Substitutions in a minibinder against a DUF3126 family protein

Target, a DUF3126 family protein from Alphaproteobacteria, or possibly one domain of it: MAAPVFTAAEAKKVETFLRSKLNPKLAVRLRQRADECAEIYIDSELLGVVSKNVEEGEVSYSFEIVILDIDLEGI

Starting minibinder, 72 residues: SRRRIARLLKIMLVAARRNDELRRAVVEAIRAVEEGNPSAGRRFDVVEKVLERAGVSSYVLDIFDEIRRYLA

Computed backbone of the complex, before any changes:
């Protein structure tokens, strides 16, 4: 089953939205040949991904970060 | 660096949330990497074998290829 893919224009719009709502330094990058997810960076650090969802002609996007119990140790 | 490798594995975990076998393999690899465990190589081998039989996206495969480049 093929996952939906991003266009460059679509990724730019997501970037603009995330910059306006979260952090102006956010960058959205697409891999050259693996564009089923858009990668989210701040200062060259990969923080998470945006997945594109298409269901019954409706498009939505999910920005996700995984935080593990071990990531919280020492906080 | 180990931080970059761990981050890439976590991104794989997000992409693999419907495949329990892959999720388990990736979590074990993350643990080994963050603990500095010399068994990390064996954990990467397990992830690779699971990927070979899972119907994962090209994005997931591309991430693993990047991890492999850090290990070379």
């Amino acid at each position: 089953m093929a996952a939906p893919v991003f266009t460059a224009a679509e990724a730019k719009k997501v970037e603009t939205f995330l910059r306006s709502k979260l952090n102006p330094k956010l960058a959205v990058r697409l891999r050259q040949r693996a564009d089923e997810c858009a990668e989210i960076y701040i200062d060259s650090e990969l923080l998470g991904v945006v997945s594109k969802n298409v269901e019954e002609g409706e498009v939505s996007y999910s920005f996700e970060i995984v935080i593990l119990d071990i990531d919280l140790e020492g906080i | 660096s180990r931080r970059r490798i761990a981050r890439l594995l976590k991104i794989m975990l997000v992409a693999a949330r419907r495949n329990d076998e892959l999720r388990r393999a990736v979590v074990e690899a993350i643990r080994a990497v963050e603990e500095g465990n010399p068994s990390a190589g064996r954990r990467f081998d397990v992830v690779e074998k699971v990927l070979e039989r899972a119907g994962v996206s090209s994005y997931v495969l591309d991430i693993f290829d990047e991890i492999r480049r850090y290990l070379a």

The site is a stretch of strands flanked by loops and a short helix. Target L46, G48, V49, V66 and L68 form a nonpolar surface under binder helix 1, edged by acidic E45, E64 and D71. Helix 2 reaches target L68 and I70, while helix 4 meets the target segment from R31 to E39, which carries charges of both signs. All structures and binding outcomes here are computed, and none is measured.

1. The substitution is R4H, in helix 1, where the arginine only grazes target Y41 and L46. The variant is predicted to associate about as readily as the starting design, which is retained. H4 makes no lasting contact, suggesting that the arginine contributes little at this stage.

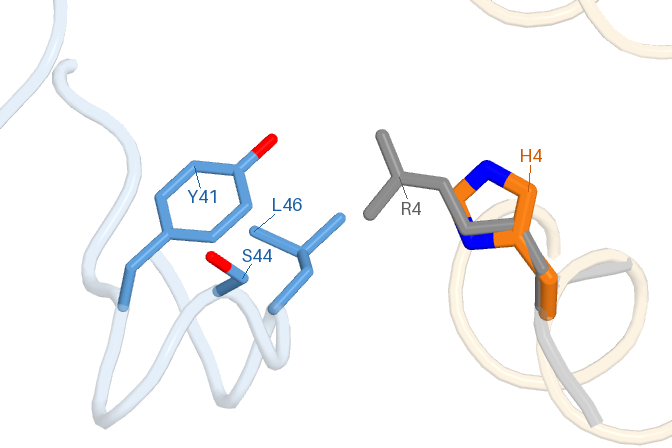
R4H near target Y41, S44 and L46, with the old side chain gray, the new one orange and target residues blue. Only one of the repeated predictions is pictured each time, with dashes for its possible hydrogen bonds; some don't hold up in repeat predictions, and the text doesn't count them.

2. This design combines I11V and A15L in helix 1 with Y59F and I63V in helix 4. I11 rests on target L46, G48 and V49, A15 has no steady partner, and I63 brushes target R31. Y59 lies among target R31, A34, C37 and V49 and hydrogen-bonds to target E36 and E39. Predicted binding improves, making this the best design so far. V11 keeps only target L46, L15 reaches target C37, and V63 settles against target R31. F59 stays in place without the hydrogen bonds. A better nonpolar fit may be responsible, though no substitution can be credited alone.

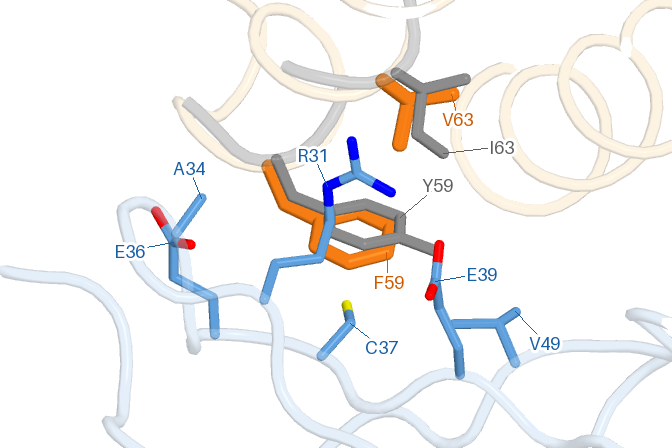
Y59F and I63V beside target R31, A34, E36, C37, E39 and V49.

3. The substitutions are R7K, R17T, R31Y and D62E. Binder R7 pairs with target E45, loop residue R17 with target E64, and D62 with target R31 and R33. The binder's own R31, in helix 2, skims target D69. Computationally, this binder performs comparably to design 2, which stays. K7 keeps its salt bridge, T17 loses contact, and E62 gives up target R33. Y31 lies against target L68 and I70 and hydrogen-bonds to target D69, perhaps offsetting those losses.

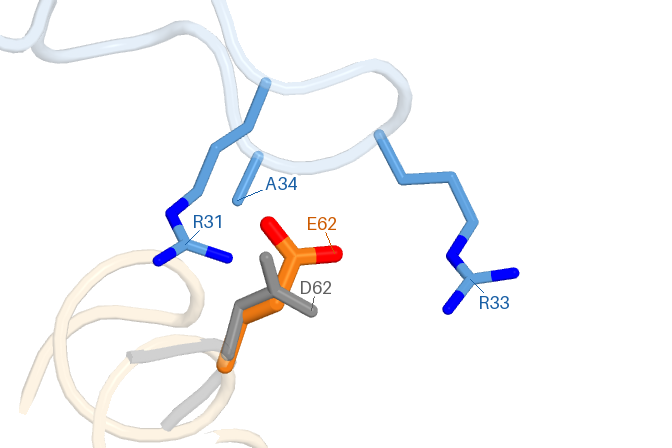
D62E beside target R31, R33 and A34.

4. L8R, L15R, F59K and V63Y replace side chains that touch, respectively, target L46, target C37, the target pocket between R31 and V49, and target R31. The variant is predicted to associate far less readily than design 2. No reliable bound structure emerges, so the cause is uncertain, but placing charges on nonpolar contacts at positions 15 and 59 could be costly.

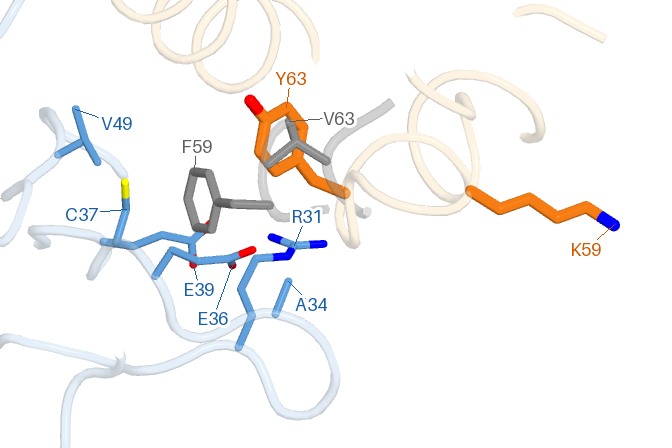
F59K and V63Y laid onto the earlier design's pose, near target R31, C37, E39 and V49.

5. F59M alone replaces the helix 4 ring that sits against target R31, A34, C37, E39 and V49. Predicted binding is weakened relative to design 2. M59 touches target R31, D35 and C37 but no longer A34, E39 or V49, and binder S58 loses its hydrogen bond to target E36. A flexible methionine probably fills this pocket less well than a flat ring.

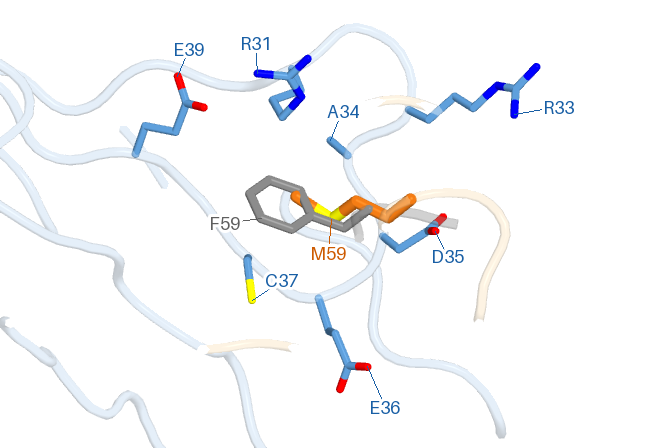
F59M among target R31, A34, D35, C37 and E39.

6. This design carries I30H, F59L and V63Q. I30, in helix 2, leans on target L68, F59 occupies its pocket, and V63 meets target R31. Computationally, it binds very unfavorably compared with design 2, and its placement is uncertain. Losing the ring and making nonpolar contacts more polar could both contribute.

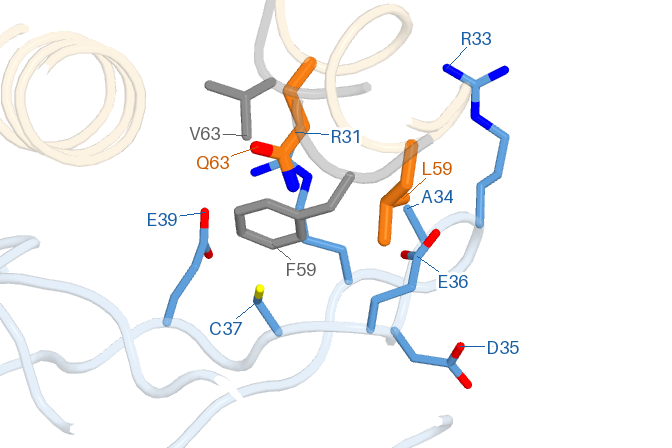
F59L and V63Q superimposed on the earlier design's pose, near target R31, A34, C37 and E39.

7. The substitutions are R4M, V11I and S58R. In design 2, R4 hydrogen-bonds to target Y41 and lies near target R31, V11 touches target L46, and S58 hydrogen-bonds to target E36. The variant is expected to associate far less readily than that design, and no dependable contacts can be read. The loss of those hydrogen bonds may matter, whereas isoleucine at position 11 is already accommodated in the starting design.

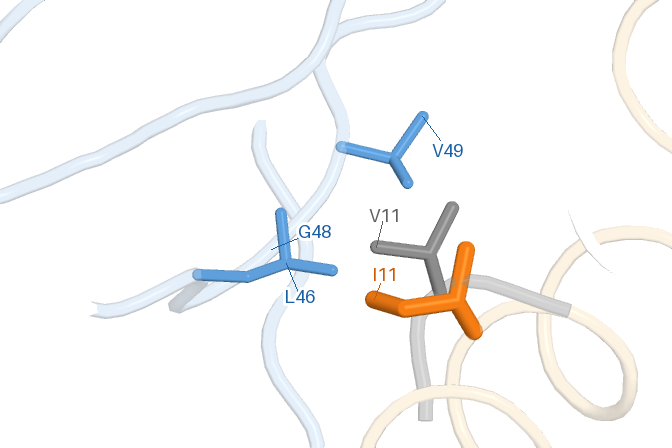
V11I beside target L46, G48 and V49.

8. R7Q, L8I, R17K and S58H come together. R7 and R17 form salt bridges with target E45 and E64, L8 rests on target L46, and S58 bonds to target E36. Modelled binding is weakened relative to design 2. Q7 hydrogen-bonds to target E45, K17 keeps its bridge, and H58 meets target R33. I8 nearly loses target L46, and binder D62 no longer bridges to target R31. Poorer coverage of target L46 is one possible cause.

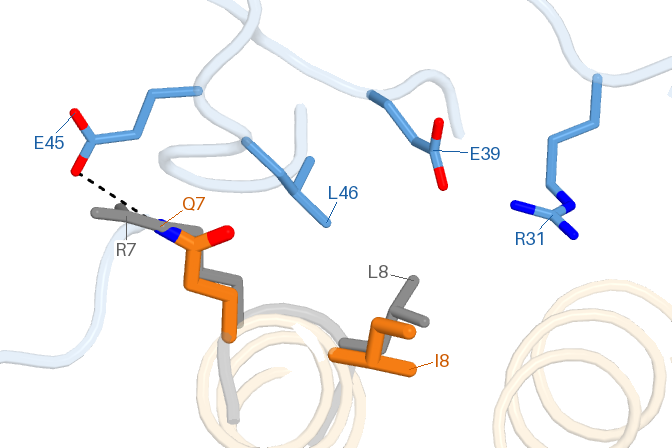
R7Q and L8I with target R31, E39, E45 and L46.

9. Helix 1 receives R3Q, R7H, V11A and L13A. Both arginines pair with target E45, while V11 and L13 touch target L46 and V66, respectively. Computationally, this binder compares unfavorably with design 2 and cannot be placed with confidence. Removing charge pairs while shrinking nonpolar side chains plausibly loosens the helix's hold.

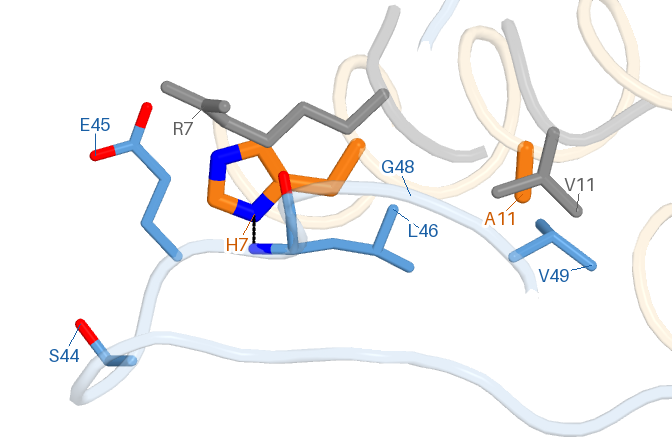
R7H and V11A near target E45, L46, G48 and V49.

10. The substitutions are R4D, F59Y and D62N. R4 bonds to target Y41, F59 fills its pocket, and D62 pairs with target R31 and R33. The variant is predicted to associate far less readily than design 2, with no trustworthy structure to inspect. Neutral asparagine cannot form the aspartate's salt bridges, but its effect cannot be separated from the charge reversal or the restored tyrosine.

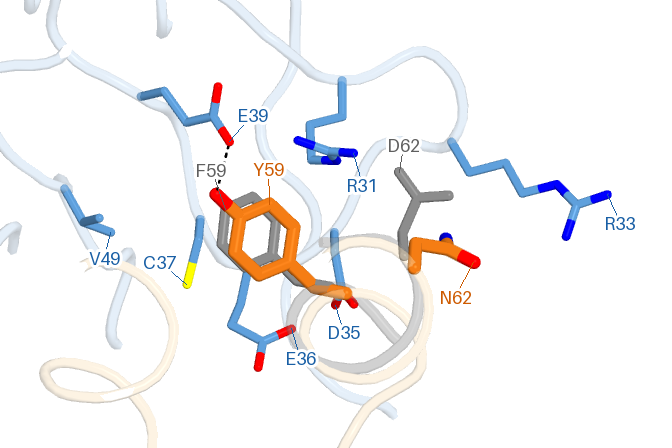
F59Y and D62N with target R31, R33, C37, E39 and V49.

11. R7Q now appears alone. The arginine forms a salt bridge with target E45, lies against target L46 and hydrogen-bonds to its backbone. Predicted binding is improved relative to design 2, and this becomes the best design so far. Q7 keeps the interactions with target L46 and hydrogen-bonds to target E45. A shorter, neutral amide seems to serve this strand well. Elsewhere, binder E66 and R69 no longer sit near the like charges of target E39 and R33, which may also help.

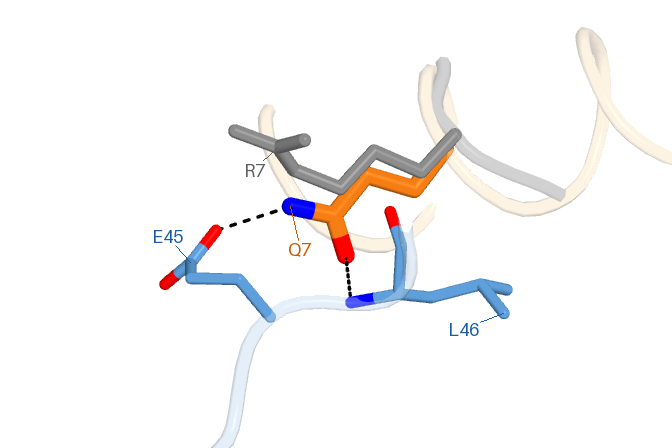
R7Q beside target E45 and L46.

12. This design adds V14A, R17K and F44L. V14, in helix 1, touches target V49, E64 and V66, R17 pairs with target E64, and F44, in helix 3, has no steady target contact. Computationally, it binds favorably compared with design 11 and is carried forward. A14 touches only target E64, K17 and L44 have no lasting partners, and binder D65 loses a salt bridge to target R33. Binder L15 gains target V49, but the contacts do not readily explain the improvement.

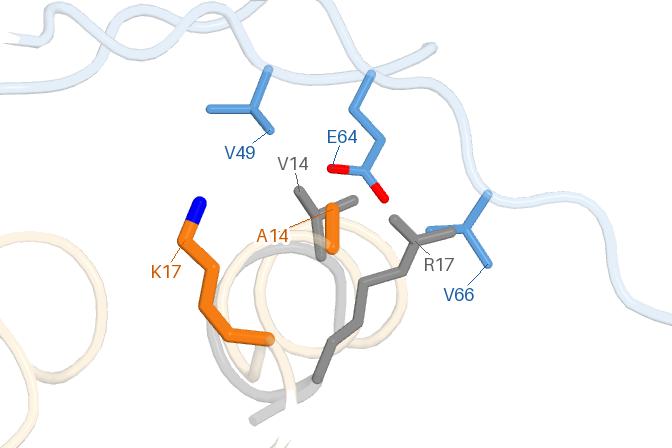
V14A and R17K beside target V49, E64 and V66.

13. The substitutions are V11Y, I30L and R31M. V11 sits on target L46 and V49, I30 meets target L68, and binder R31 grazes target I70. The variant is predicted to associate far less readily than design 12, and its position is unresolved. Tyrosine may be too bulky where helix 1 lies against the strands, although the helix 2 changes could share the blame.

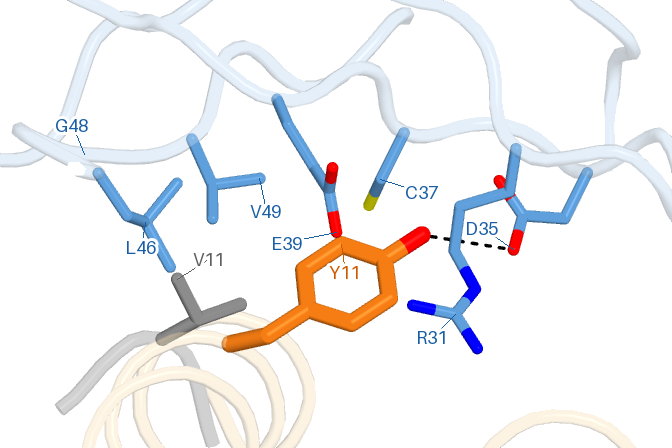
V11Y with target C37, E39, L46, G48 and V49.

14. L8F, A14L, I30V and E66F alter side chains that contact target L46, E64, L68 and R31, respectively, with E66 making a salt bridge. Predicted binding is greatly weakened relative to design 12. Without a reliable complex, crowding under helix 1 and removal of the acidic partner for target R31 remain only plausible explanations.

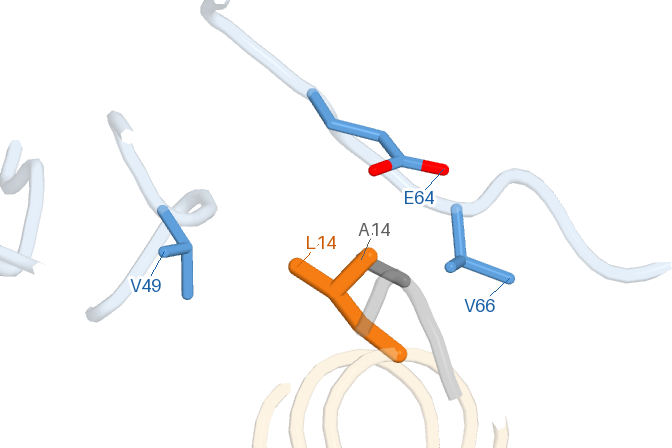
A14L near target V49, E64 and V66.

15. This design carries I30V, E34R, L44M and E66D. I30 touches target L68, E34 sits near the like charge of target D71, L44 has no steady target contact, and E66 pairs with target R31. Computationally, it binds very unfavorably compared with design 12. Yet V30 touches target L68 and I70, R34 bridges to target D71 and bonds to the backbone of target I70, and D66 keeps its bridge. M44 stays off the interface. Binder Q7 loses its bond to target E45 and binder L13 leaves target V66, but the contacts hardly account for so large a drop.

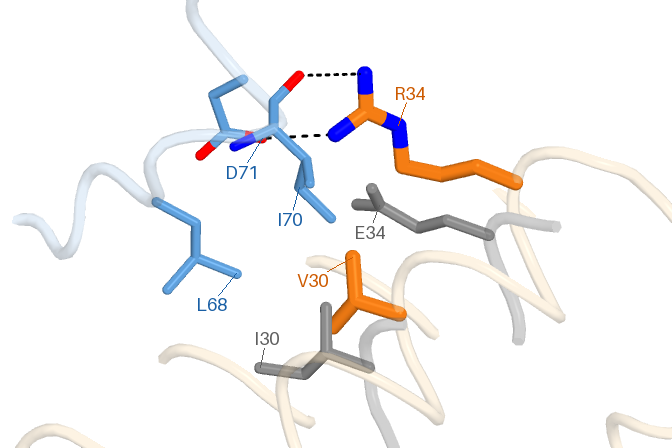
E34R and I30V beside target L68, I70 and D71.

16. E66D alone shortens the helix 4 acid that pairs with target R31 and lies near target E39. The variant is predicted to associate less readily than design 12. D66 keeps the salt bridge, but binder D62 loses its own to target R31. The shorter side chain may make that arginine harder to share.

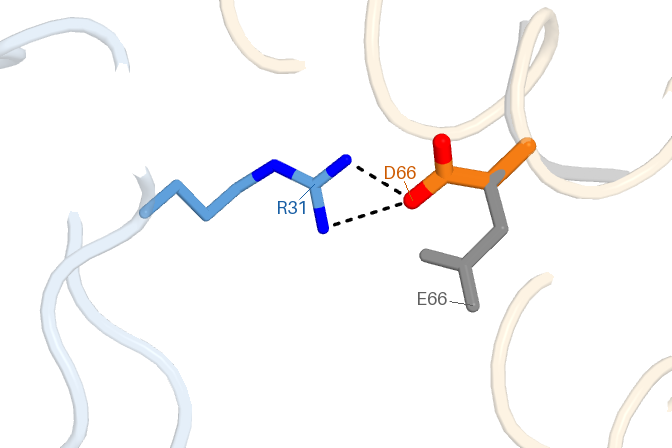
E66D beside target R31.

17. The substitutions are K10W, S57N, S58N and V63Y. K10, in helix 1, lies across target V66 and L68 and pairs with target D71. Both serines brush target E36, and V63 touches target R31. Modelled binding is much weakened relative to design 12, with no convincing placement. Tryptophan cannot reproduce lysine's charged tip, and Y63, also present in design 4, may crowd target R31. Neither is tested alone.

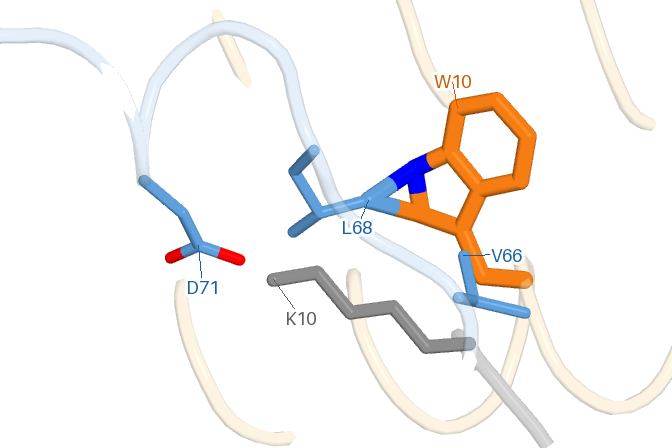
K10W near target V66, L68 and D71.

18. Q7W replaces the glutamine that hydrogen-bonds to target E45 and rests on target L46. Computationally, the binder carrying it binds unfavorably compared with design 12. W7 keeps both interactions and also reaches target L47 and I65, so lost contacts are not the explanation. The large ring may carry a cost in fit or desolvation.

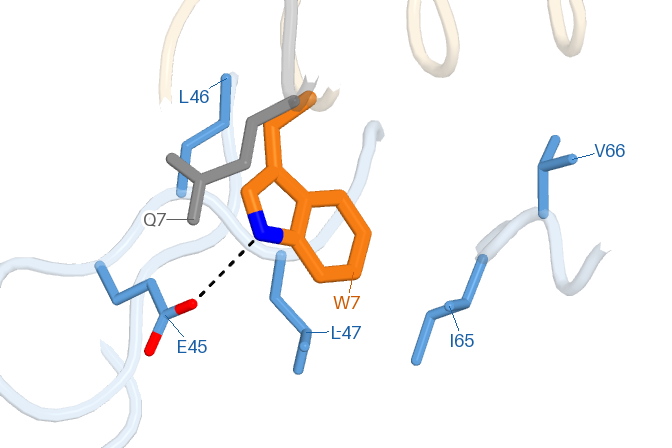
Q7W with target E45, L46, L47, I65 and V66.

19. L8R, I30A, S58H and E66D come together. L8 and I30 touch target L46 and L68, respectively, S58 skims target E36, and E66 pairs with target R31. The variant is predicted to associate more readily than design 12 and replaces it. R8 still lies on target L46 and takes over the hydrogen bond to target Y41 from binder R4. H58 rests against target R33 and hydrogen-bonds to it, A30 nearly leaves target L68, and D66 keeps its bridge while D62 again loses its bridge to target R31. Binder K17 now pairs with target E64. Since E66D alone is unfavorable, the gain probably comes from the other substitutions or their combination.

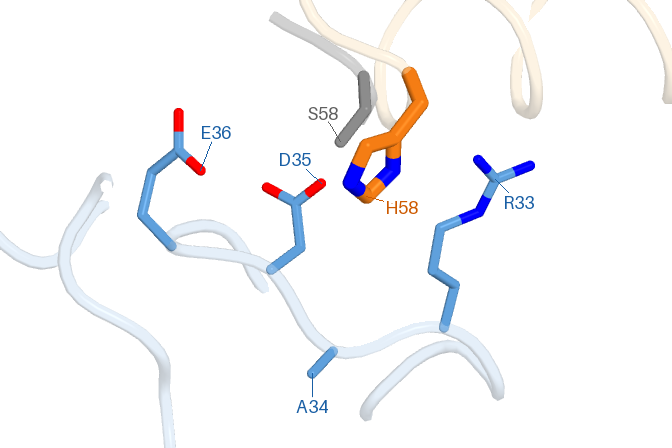
S58H beside target R33, A34, D35 and E36.

Design 19 is the best overall, with a confidently modelled interface and far better predicted binding than the start. It carries R7Q, L8R, I11V, V14A, A15L, R17K, I30A, F44L, S58H, Y59F, I63V and E66D.

Final sequence: SRRRIAQRLKVMLALAKRNDELRRAVVEAARAVEEGNPSAGRRLDVVEKVLERAGVSHFVLDVFDDIRRYLA

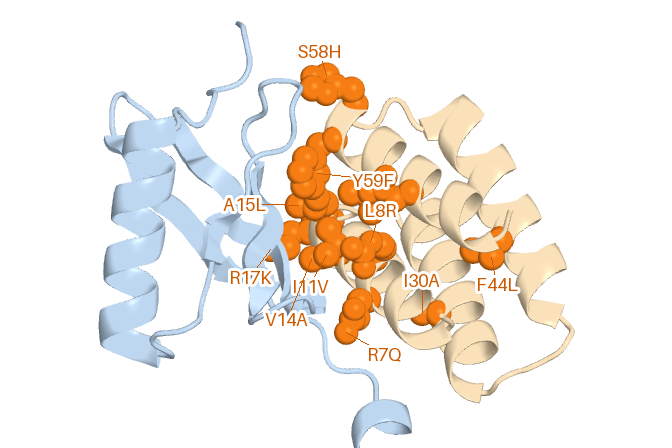
The whole final complex, with the target pale blue, the binder pale orange and side chains that differ from the start as orange spheres.

The predictions favor an interface carried by helices 1 and 4. Single substitutions give the clearest evidence: glutamine is preferred to arginine or tryptophan at binder position 7, beside target E45 and L46, and phenylalanine is preferred to methionine at position 59, between target R31, C37 and V49.

Combined substitutions suggest the rest of the pattern. Along helix 1, the favored designs have compact V11 and A14 against the strands, nonpolar L15 on target C37 and V49, and K10 reaching across target V66 and L68 to D71. Position 8 covers target L46 with leucine or arginine. On helix 4, they keep a small V63 and acids at positions 62 and 66 facing target R33 and R31, with room for histidine at 58. Taken alone, glutamate is preferred at 66, although the best design has aspartate.

The predictions disfavor combinations that put bulky side chains at binder positions 10, 11, 14 or 63, remove the ring at 59, or neutralize the acids at 62 or 66. Extra contacts alone do not ensure better predicted binding, and a substitution from an unfavorable combination, such as L8R or S58H, can still belong to a favorable one.